# A nanobody against the CPZ-55 prophage protein

A proline, flanked by glycine and serine in a loop between two helices, marks this site on the CPZ-55 prophage protein of Enterobacteriaceae. The binder is a nanobody, numbered sequentially along its chain. Every structure and effect on binding here is computed, not measured.

Target: MFGNYISTSPEKIIMLALRIMQGIAKTLAEHVLDLKHSPLSKQAMKRQTLRLWAEYSLGTINKIIDMKSGPSNQSAEEMEFIRRLILIRRDIHSQLHSVGIDINDGTGD

Starting nanobody: QVQLVESGGGLVQAGGSLRLSCAASGFTVGKYKMYWYRQAPGKEREWVAAIRAGSDRTEYADSVKGRFTISRDNAKNTVYLQMNSLKPEDTAVYYCYVIKDDIYWGQGTQVTVSA

A model of the two together, with the target as the first chain:
Amino acid sequence: MFGNYISTSPEKIIMLALRIMQGIAKTLAEHVLDLKHSPLSKQAMKRQTLRLWAEYSLGTINKIIDMKSGPSNQSAEEMEFIRRLILIRRDIHSQLHSVGIDINDGTGD
Amino acid sequence: QVQLVESGGGLVQAGGSLRLSCAASGFTVGKYKMYWYRQAPGKEREWVAAIRAGSDRTEYADSVKGRFTISRDNAKNTVYLQMNSLKPEDTAVYYCYVIKDDIYWGQGTQVTVSA
Repeated sequence: MFGNYISTSPEKIIMLALRIMQGIAKTLAEHVLDLKHSPLSKQAMKRQTLRLWAEYSLGTINKIIDMKSGPSNQSAEEMEFIRRLILIRRDIHSQLHSVGIDINDGTGD
Repeated sequence: QVQLVESGGGLVQAGGSLRLSCAASGFTVGKYKMYWYRQAPGKEREWVAAIRAGSDRTEYADSVKGRFTISRDNAKNTVYLQMNSLKPEDTAVYYCYVIKDDIYWGQGTQVTVSA
């Protein structure tokens, strides 16, 4: 059955976007775990695949943060949304660091 | 600790110029996209300009294009907003803004443009 309601309400769009980004982070964490348990002979390929997926995922998150920091007001709701995206981004970087992958996406600290 | 401190605001006549500075500490300015926002009395805070991390690519709100220039001096860890051909509607408190591990704003600097 197709869910036929995505309300145009900003709150519902924000919640959907967060759910999607959280799902992407969970899938990435699963790939990190798979890499850790893989034979050394397979790790180079899996590492490169993980890097590409991570670059796409972080790029998407950073584009959304950039769009929300553009020509609109910085409402409390928008700032909370951005903060939640920052936490997801931090988790992705932490997961990647655990397997020696560092992505320079301009969020260094 | 991240800090942003704006300066350079003041009173100026229409047609005049001002240069705002945003001195940053606790992070390297060139590693992050940096923004200027402004808030006029009774209005919501609006975006003015941005400069991208790692490059000199800049973006501007339509209302300031051709009049304002954002720039960065990495050696001084400072972002600038050169404001030319100022109009009374540019009157606002101007804020520096960065997103790192959280959202950070400066305290703002007042720009007042008299007719």

Each round makes substitutions in the reference, the best design so far. Residues belong to the nanobody unless marked as the target's.

## CDR1 and the target loop

Problem 1. Tag the tyrosine 35 to leucine variant: better, worse or tie?

Solution. Better, by a large predicted margin, and it becomes the reference. Tyr35 hydrogen-bonded to target Asp66 and lay against Ser69; leucine keeps only the latter contact. Lys33 gains hydrogen bonds to the backbone of both target residues, and Arg52 gains a salt bridge with target Asp66. The smaller side chain may let these neighbours settle closer.

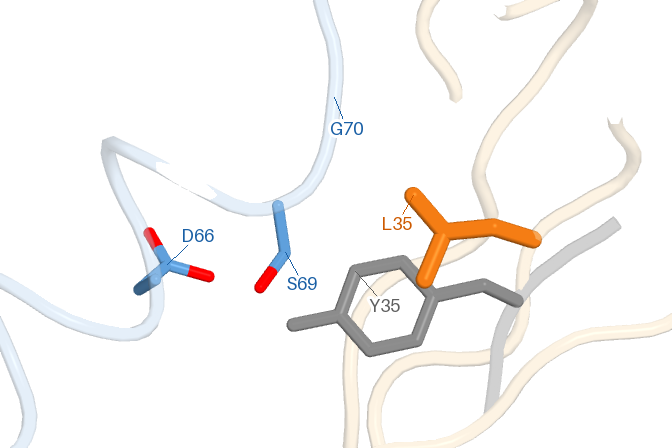
Tyrosine 35 (old, gray) to leucine (new, orange), with target Asp66, Ser69 and Gly70 in blue. These views use one predicted model apiece and draw its polar contacts as dashes; a bond that most other predictions lack is treated as absent in the text.

Problem 2. What is the verdict on leucine 35 to tyrosine, glycine 54 to asparagine and serine 55 to threonine?

Solution. Unfavourable, with far weaker predicted binding. No reliable binding arrangement emerges. The two CDR2 positions had no consistent target contact, while Leu35 touched target Ser69. Undoing round 1 is the likeliest cause, though the CDR2 changes may contribute.

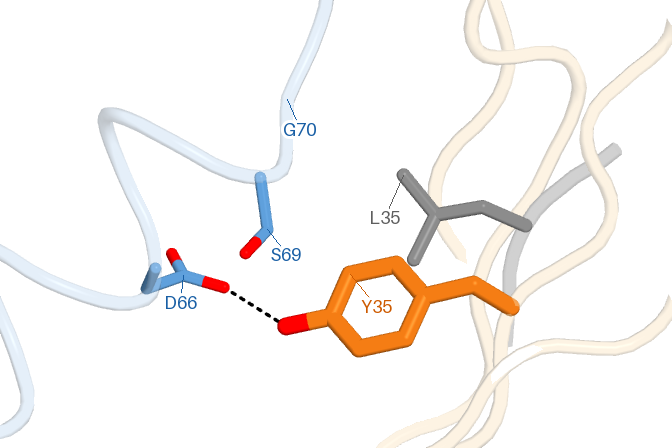
Leucine 35 to tyrosine, near target Asp66, Ser69 and Gly70.

## CDR3 and the helical face

Problem 3. With leucine 35 to tyrosine, lysine 100 to leucine and isoleucine 103 to glutamine, does the nanobody fare better or worse than the reference?

Solution. Far worse, by prediction, and the placement is uncertain. Besides restoring Tyr35, this puts a polar amide where Ile103 met target Met79, Ile82 and Arg83, a largely greasy patch. Lys100 bonded to target Arg89 through its backbone, which leucine could also do. The blame cannot be divided.

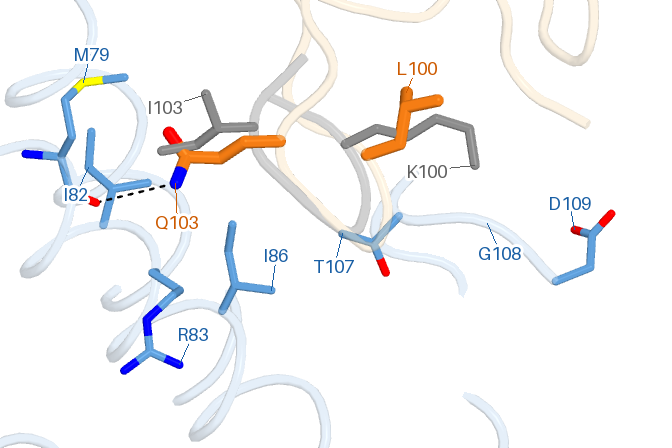
Isoleucine 103 to glutamine and lysine 100 to leucine, with target Met79, Ile82, Arg83 and Thr107 to Asp109.

Problem 4. Does the variant with arginine 52 to tyrosine, isoleucine 99 to valine and lysine 100 to tyrosine outperform the reference?

Solution. Yes, in the prediction, and all three carry forward. Position 52 gives up its salt bridge with target Asp66 and only grazes Pro71. Val99 keeps target Ile65 and Ile82, exchanging Ile86 for Ser69. Tyr100 retains the backbone bond to target Arg89. The salt bridge seems dispensable, but no substitution earns sole credit.

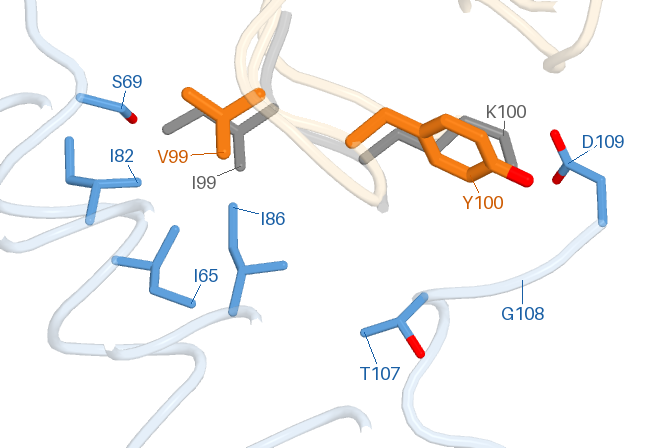
Isoleucine 99 to valine and lysine 100 to tyrosine, with target Ile65, Ser69, Ile82, Ile86 and Thr107 to Asp109.

## Around the proline loop

Problem 5. Would I regret ordering alanine 50 to methionine?

Solution. Not really; predicted binding is about unchanged, and the reference stays. Methionine rests on target Pro71, which alanine hardly reached. However, Leu35 loses target Gly70 and Trp47 loses target Ser72, perhaps cancelling the gain.

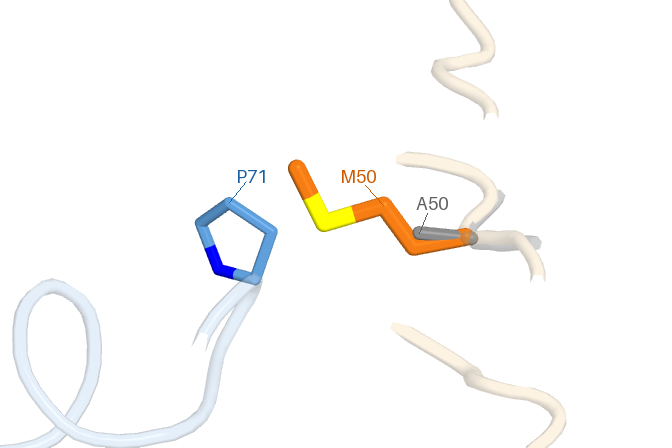
Alanine 50 to methionine, beside target Pro71.

Problem 6. Better, worse or tie for tyrosine 97 to phenylalanine?

Solution. A predicted tie, so Tyr97 remains. Without its hydroxyl, the ring loses a hydrogen bond to target Gln74 and lies against Ser69 and Met79 instead. Tyr37 picks up a bond to target Gln74, which may compensate.

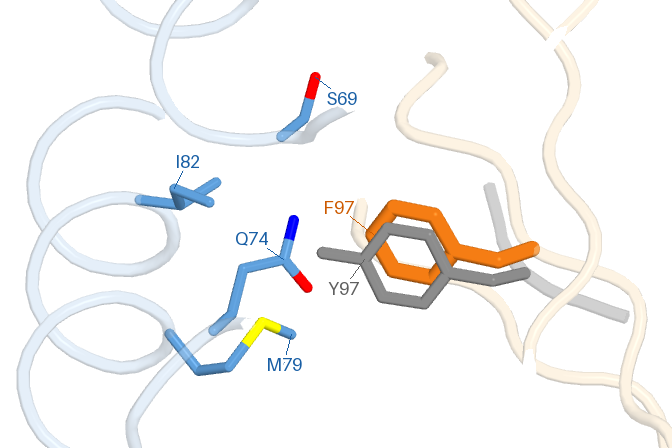
Tyrosine 97 to phenylalanine, among target Ser69, Gln74, Met79 and Ile82.

## CDR1 and CDR3 across the site

Problem 7. What is the verdict on threonine 28 to aspartate, lysine 33 to arginine and aspartate 101 to serine?

Solution. Unfavourable: modelled binding falls sharply, with no dependable pose. Lys33 formed a salt bridge with target Asp66 and bonded to the backbone of Asp66 and Gly70; arginine keeps the charge but may not fit. Asp28 could also repel target Asp109, which threonine brushed. Asp101 held target Arg90 through its backbone. None is tested alone.

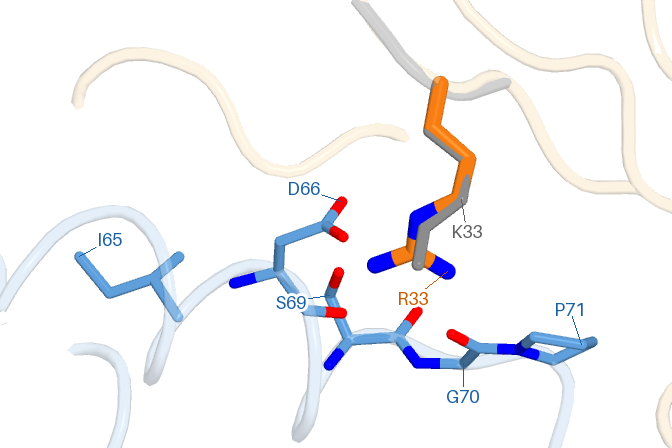
Lysine 33 to arginine, laid onto the earlier design's pose, with target Ile65, Asp66 and Ser69 to Pro71.

Problem 8. How does the isoleucine 103 to tryptophan variant compare with the reference?

Solution. It is predicted to bind far worse, with no trustworthy docking. Ile103 nestled against target Met79, Ile82 and Arg83. Tryptophan is also hydrophobic, so its bulk and flat shape are the probable trouble.

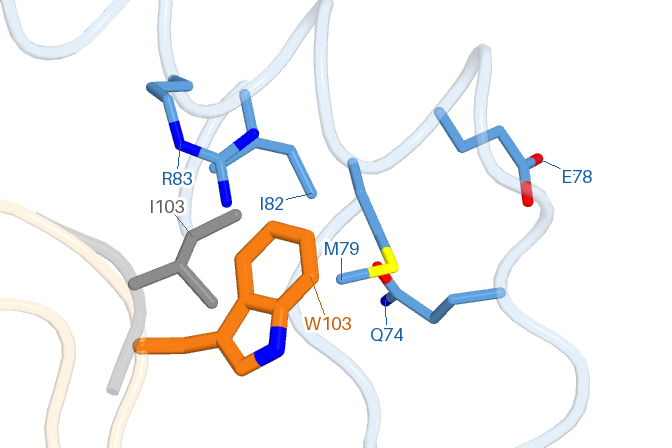
Isoleucine 103 to tryptophan, with target Gln74, Glu78, Met79, Ile82 and Arg83.

Problem 9. Do threonine 28 to leucine, tyrosine 97 to leucine and aspartate 102 to glutamate together beat the reference?

Solution. No; the variant is predicted to fall far short, and its position is unresolved. Previously Thr28 skimmed target Asp109, Tyr97 bonded to target Gln74, and Asp102 paired with target Arg83. Since phenylalanine was tolerated at 97, losing the ring is a plausible but unisolated cause.

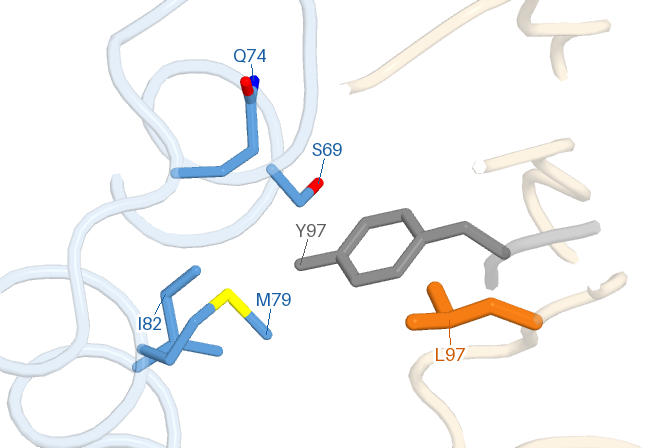
Tyrosine 97 to leucine, among target Ser69, Gln74, Met79 and Ile82.

Problem 10. Would I regret ordering tyrosine 32 to glutamine with aspartate 101 to serine?

Solution. No, predicted binding improves, and this becomes the reference. Gln32 keeps the hydrogen bond to the backbone of target Gly106, without the ring's packing. Ser101 keeps its backbone bond to target Arg90 and adds a backbone-to-backbone bond with Thr107. Removing a negative charge near target Asp109 may help, though the pair shares the credit. Serine alone now seems unlikely to explain round 7.

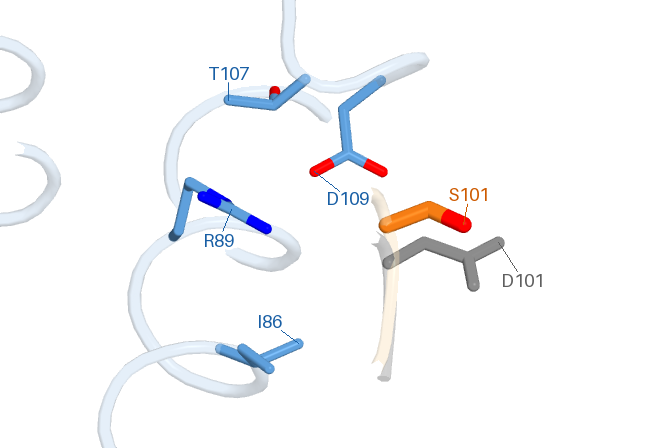
Aspartate 101 to serine, with target Ile86, Arg89, Thr107 and Asp109.

Problem 11. Better, worse or tie for valine 99 to leucine, tyrosine 100 to valine and aspartate 102 to serine?

Solution. Worse by a wide computed margin, with no settled pose. Val99 sat against target Ile65 and Ser69, Tyr100 covered target Thr107 and Gly108, and Asp102 only brushed target Ile86 and Arg90. Leucine's different branching or the missing ring could each spoil the fit.

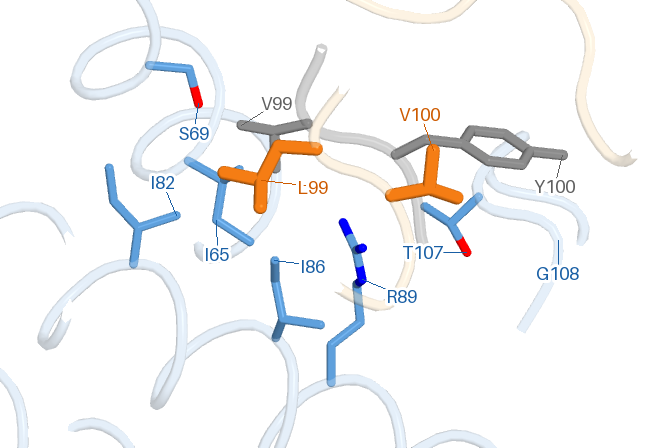
Valine 99 to leucine and tyrosine 100 to valine, with target Ile65, Ser69, Ile82, Ile86, Arg89, Thr107 and Gly108.

## From the proline to the target's tail

Problem 12. What is the verdict on glycine 30 to isoleucine, glutamate 59 to phenylalanine and tyrosine 97 to phenylalanine?

Solution. Favourable: predicted binding improves, and all three are kept. Phe59 lies against target Pro71, which glutamate scarcely touched, and aromatic rings pair well with proline. Phe97 trades target Ser69 and Gln74 for Met79, while Tyr37 again bonds to target Gln74. Position 30 still has no lasting contact. Given round 6's tie, Phe59 is an appealing explanation, but an unproven one.

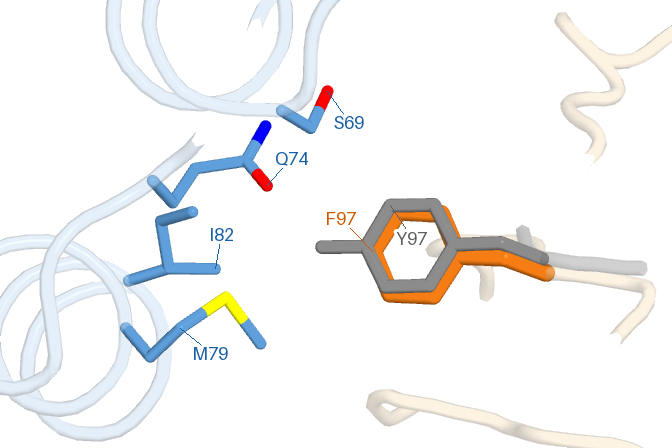
Tyrosine 97 to phenylalanine, with target Ser69, Gln74, Met79 and Ile82.

Problem 13. Does tyrosine 100 to lysine leave the nanobody better or worse off than the reference?

Solution. Worse, the prediction says, so Tyr100 stays. The backbone bond to target Arg89 survives, and lysine adds hydrogen bonds to the backbone of target Gly106 and Gly108. Yet the ring's packing against target Thr107 and Gly108 goes, and Val99 loses target Ile86. Packing appears to be worth more here than extra polar bonds.

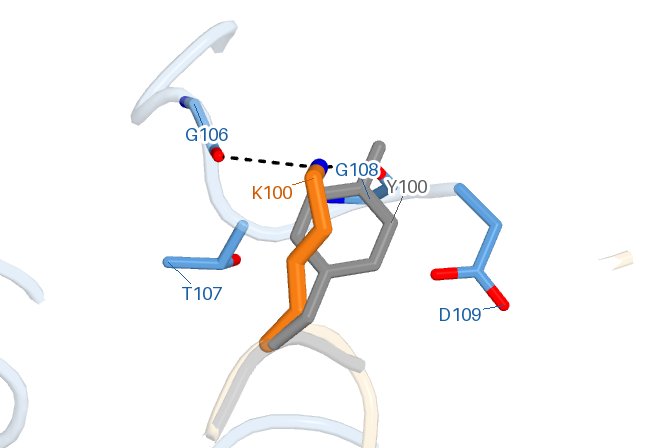
Tyrosine 100 to lysine, beside target Gly106 to Asp109.

## CDR3 along the helices

Problem 14. Does valine 99 to glycine with isoleucine 103 to tyrosine outperform the reference?

Solution. No, it is predicted to do far worse and finds no convincing placement. Glycine removes the side chain that met target Ile65 and Ile86. Tyrosine brings a large ring to target Met79, Ile82, Arg83 and Ile86, recalling round 8. Either could suffice.

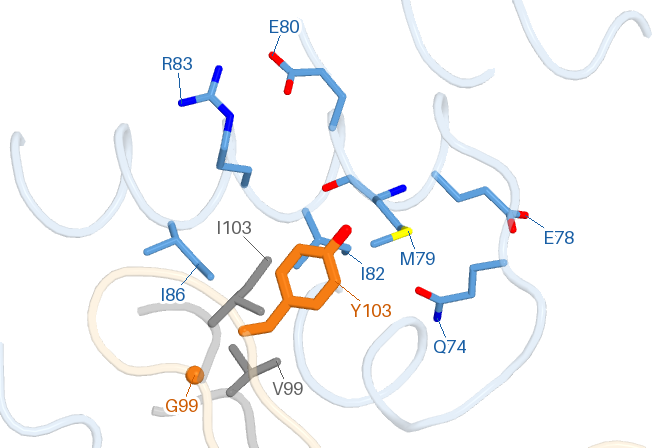
Isoleucine 103 to tyrosine and valine 99 to glycine, with target Gln74, Glu78 to Glu80, Ile82, Arg83 and Ile86.

Problem 15. Would I regret ordering alanine 50 to tyrosine, valine 99 to threonine and aspartate 102 to asparagine?

Solution. Probably; predicted binding is much weaker, and the reference stands. Tyr50 reaches target Pro71 hardly more than alanine did. Thr99 keeps target Ile65 but loses Ile86, and Asn102 loses the salt bridge with target Arg90. Lys33 and Tyr37 also shift their bonds along the target loop. A hydroxyl among isoleucines may be costly, although the effects are entangled.

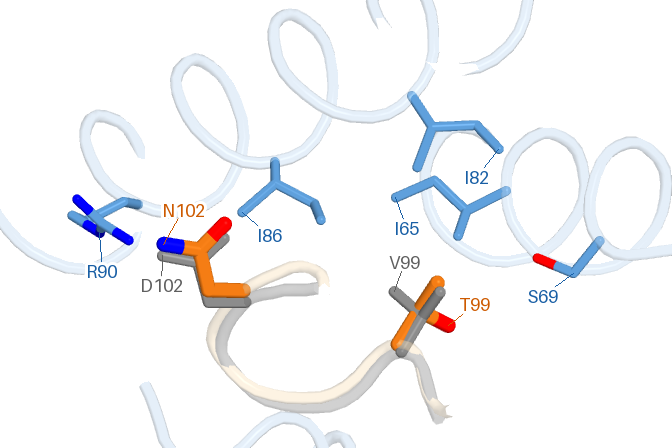
Valine 99 to threonine and aspartate 102 to asparagine, with target Ile65, Ser69, Ile82, Ile86 and Arg90.

Problem 16. Better, worse or tie for phenylalanine 59 to arginine with aspartate 102 to tryptophan?

Solution. A computed tie, and neither is kept. Arg59 still lies against target Pro71. Trp102 replaces the salt bridge to target Arg90 with packing against Ile86, Leu87 and Arg90. Both positions may be tolerant, or a gain may mask a loss.

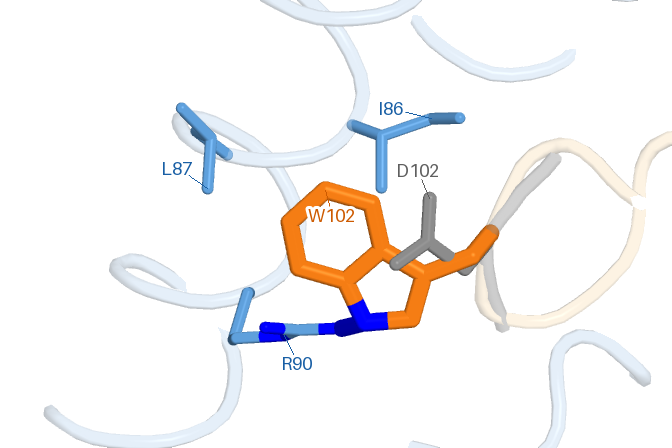
Aspartate 102 to tryptophan, with target Ile86, Leu87 and Arg90.

## What the target asks of a binder

The best design comes from round 12. Its interface is confidently modelled, and it is predicted to bind far better than the start.

Final nanobody: QVQLVESGGGLVQAGGSLRLSCAASGFTVIKQKMLWYRQAPGKEREWVAAIYAGSDRTFYADSVKGRFTISRDNAKNTVYLQMNSLKPEDTAVYYCFVVYSDIYWGQGTQVTVSA

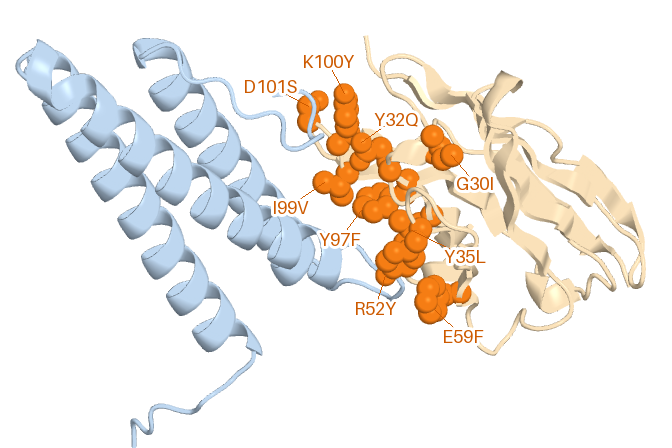
The final complex, target pale blue and binder pale orange, with side chains that differ from the start as orange spheres.

On the target helices, the predictions favor compact, branched hydrophobic residues: Val99 against target Ile65 and Ile86, and Ile103 against target Met79, Ile82, Arg83 and Ile86. Beside them, position 97 appears to suit an aromatic ring, with or without a hydroxyl.

At the target loop, they favor leucine over tyrosine at 35, and the best designs keep Lys33 paired with target Asp66. Tyr37 supplies hydrogen bonds, while Trp47, Tyr52 and Phe59 surround target Pro71.

Toward the target's tail, they favor tyrosine over lysine at 100, covering target Thr107 and Gly108. The neutral polar pair Gln32 and Ser101 bonds to the target backbone, and the backbone of residues 100 and 101 holds target Arg89 and Arg90.

The clearest things to avoid are tyrosine at 35 and tryptophan at 103. Arginine at 33, leucine at 97, glutamine or tyrosine at 103, and glycine, threonine or leucine at 99 are also suspect, though each was tried only alongside other substitutions.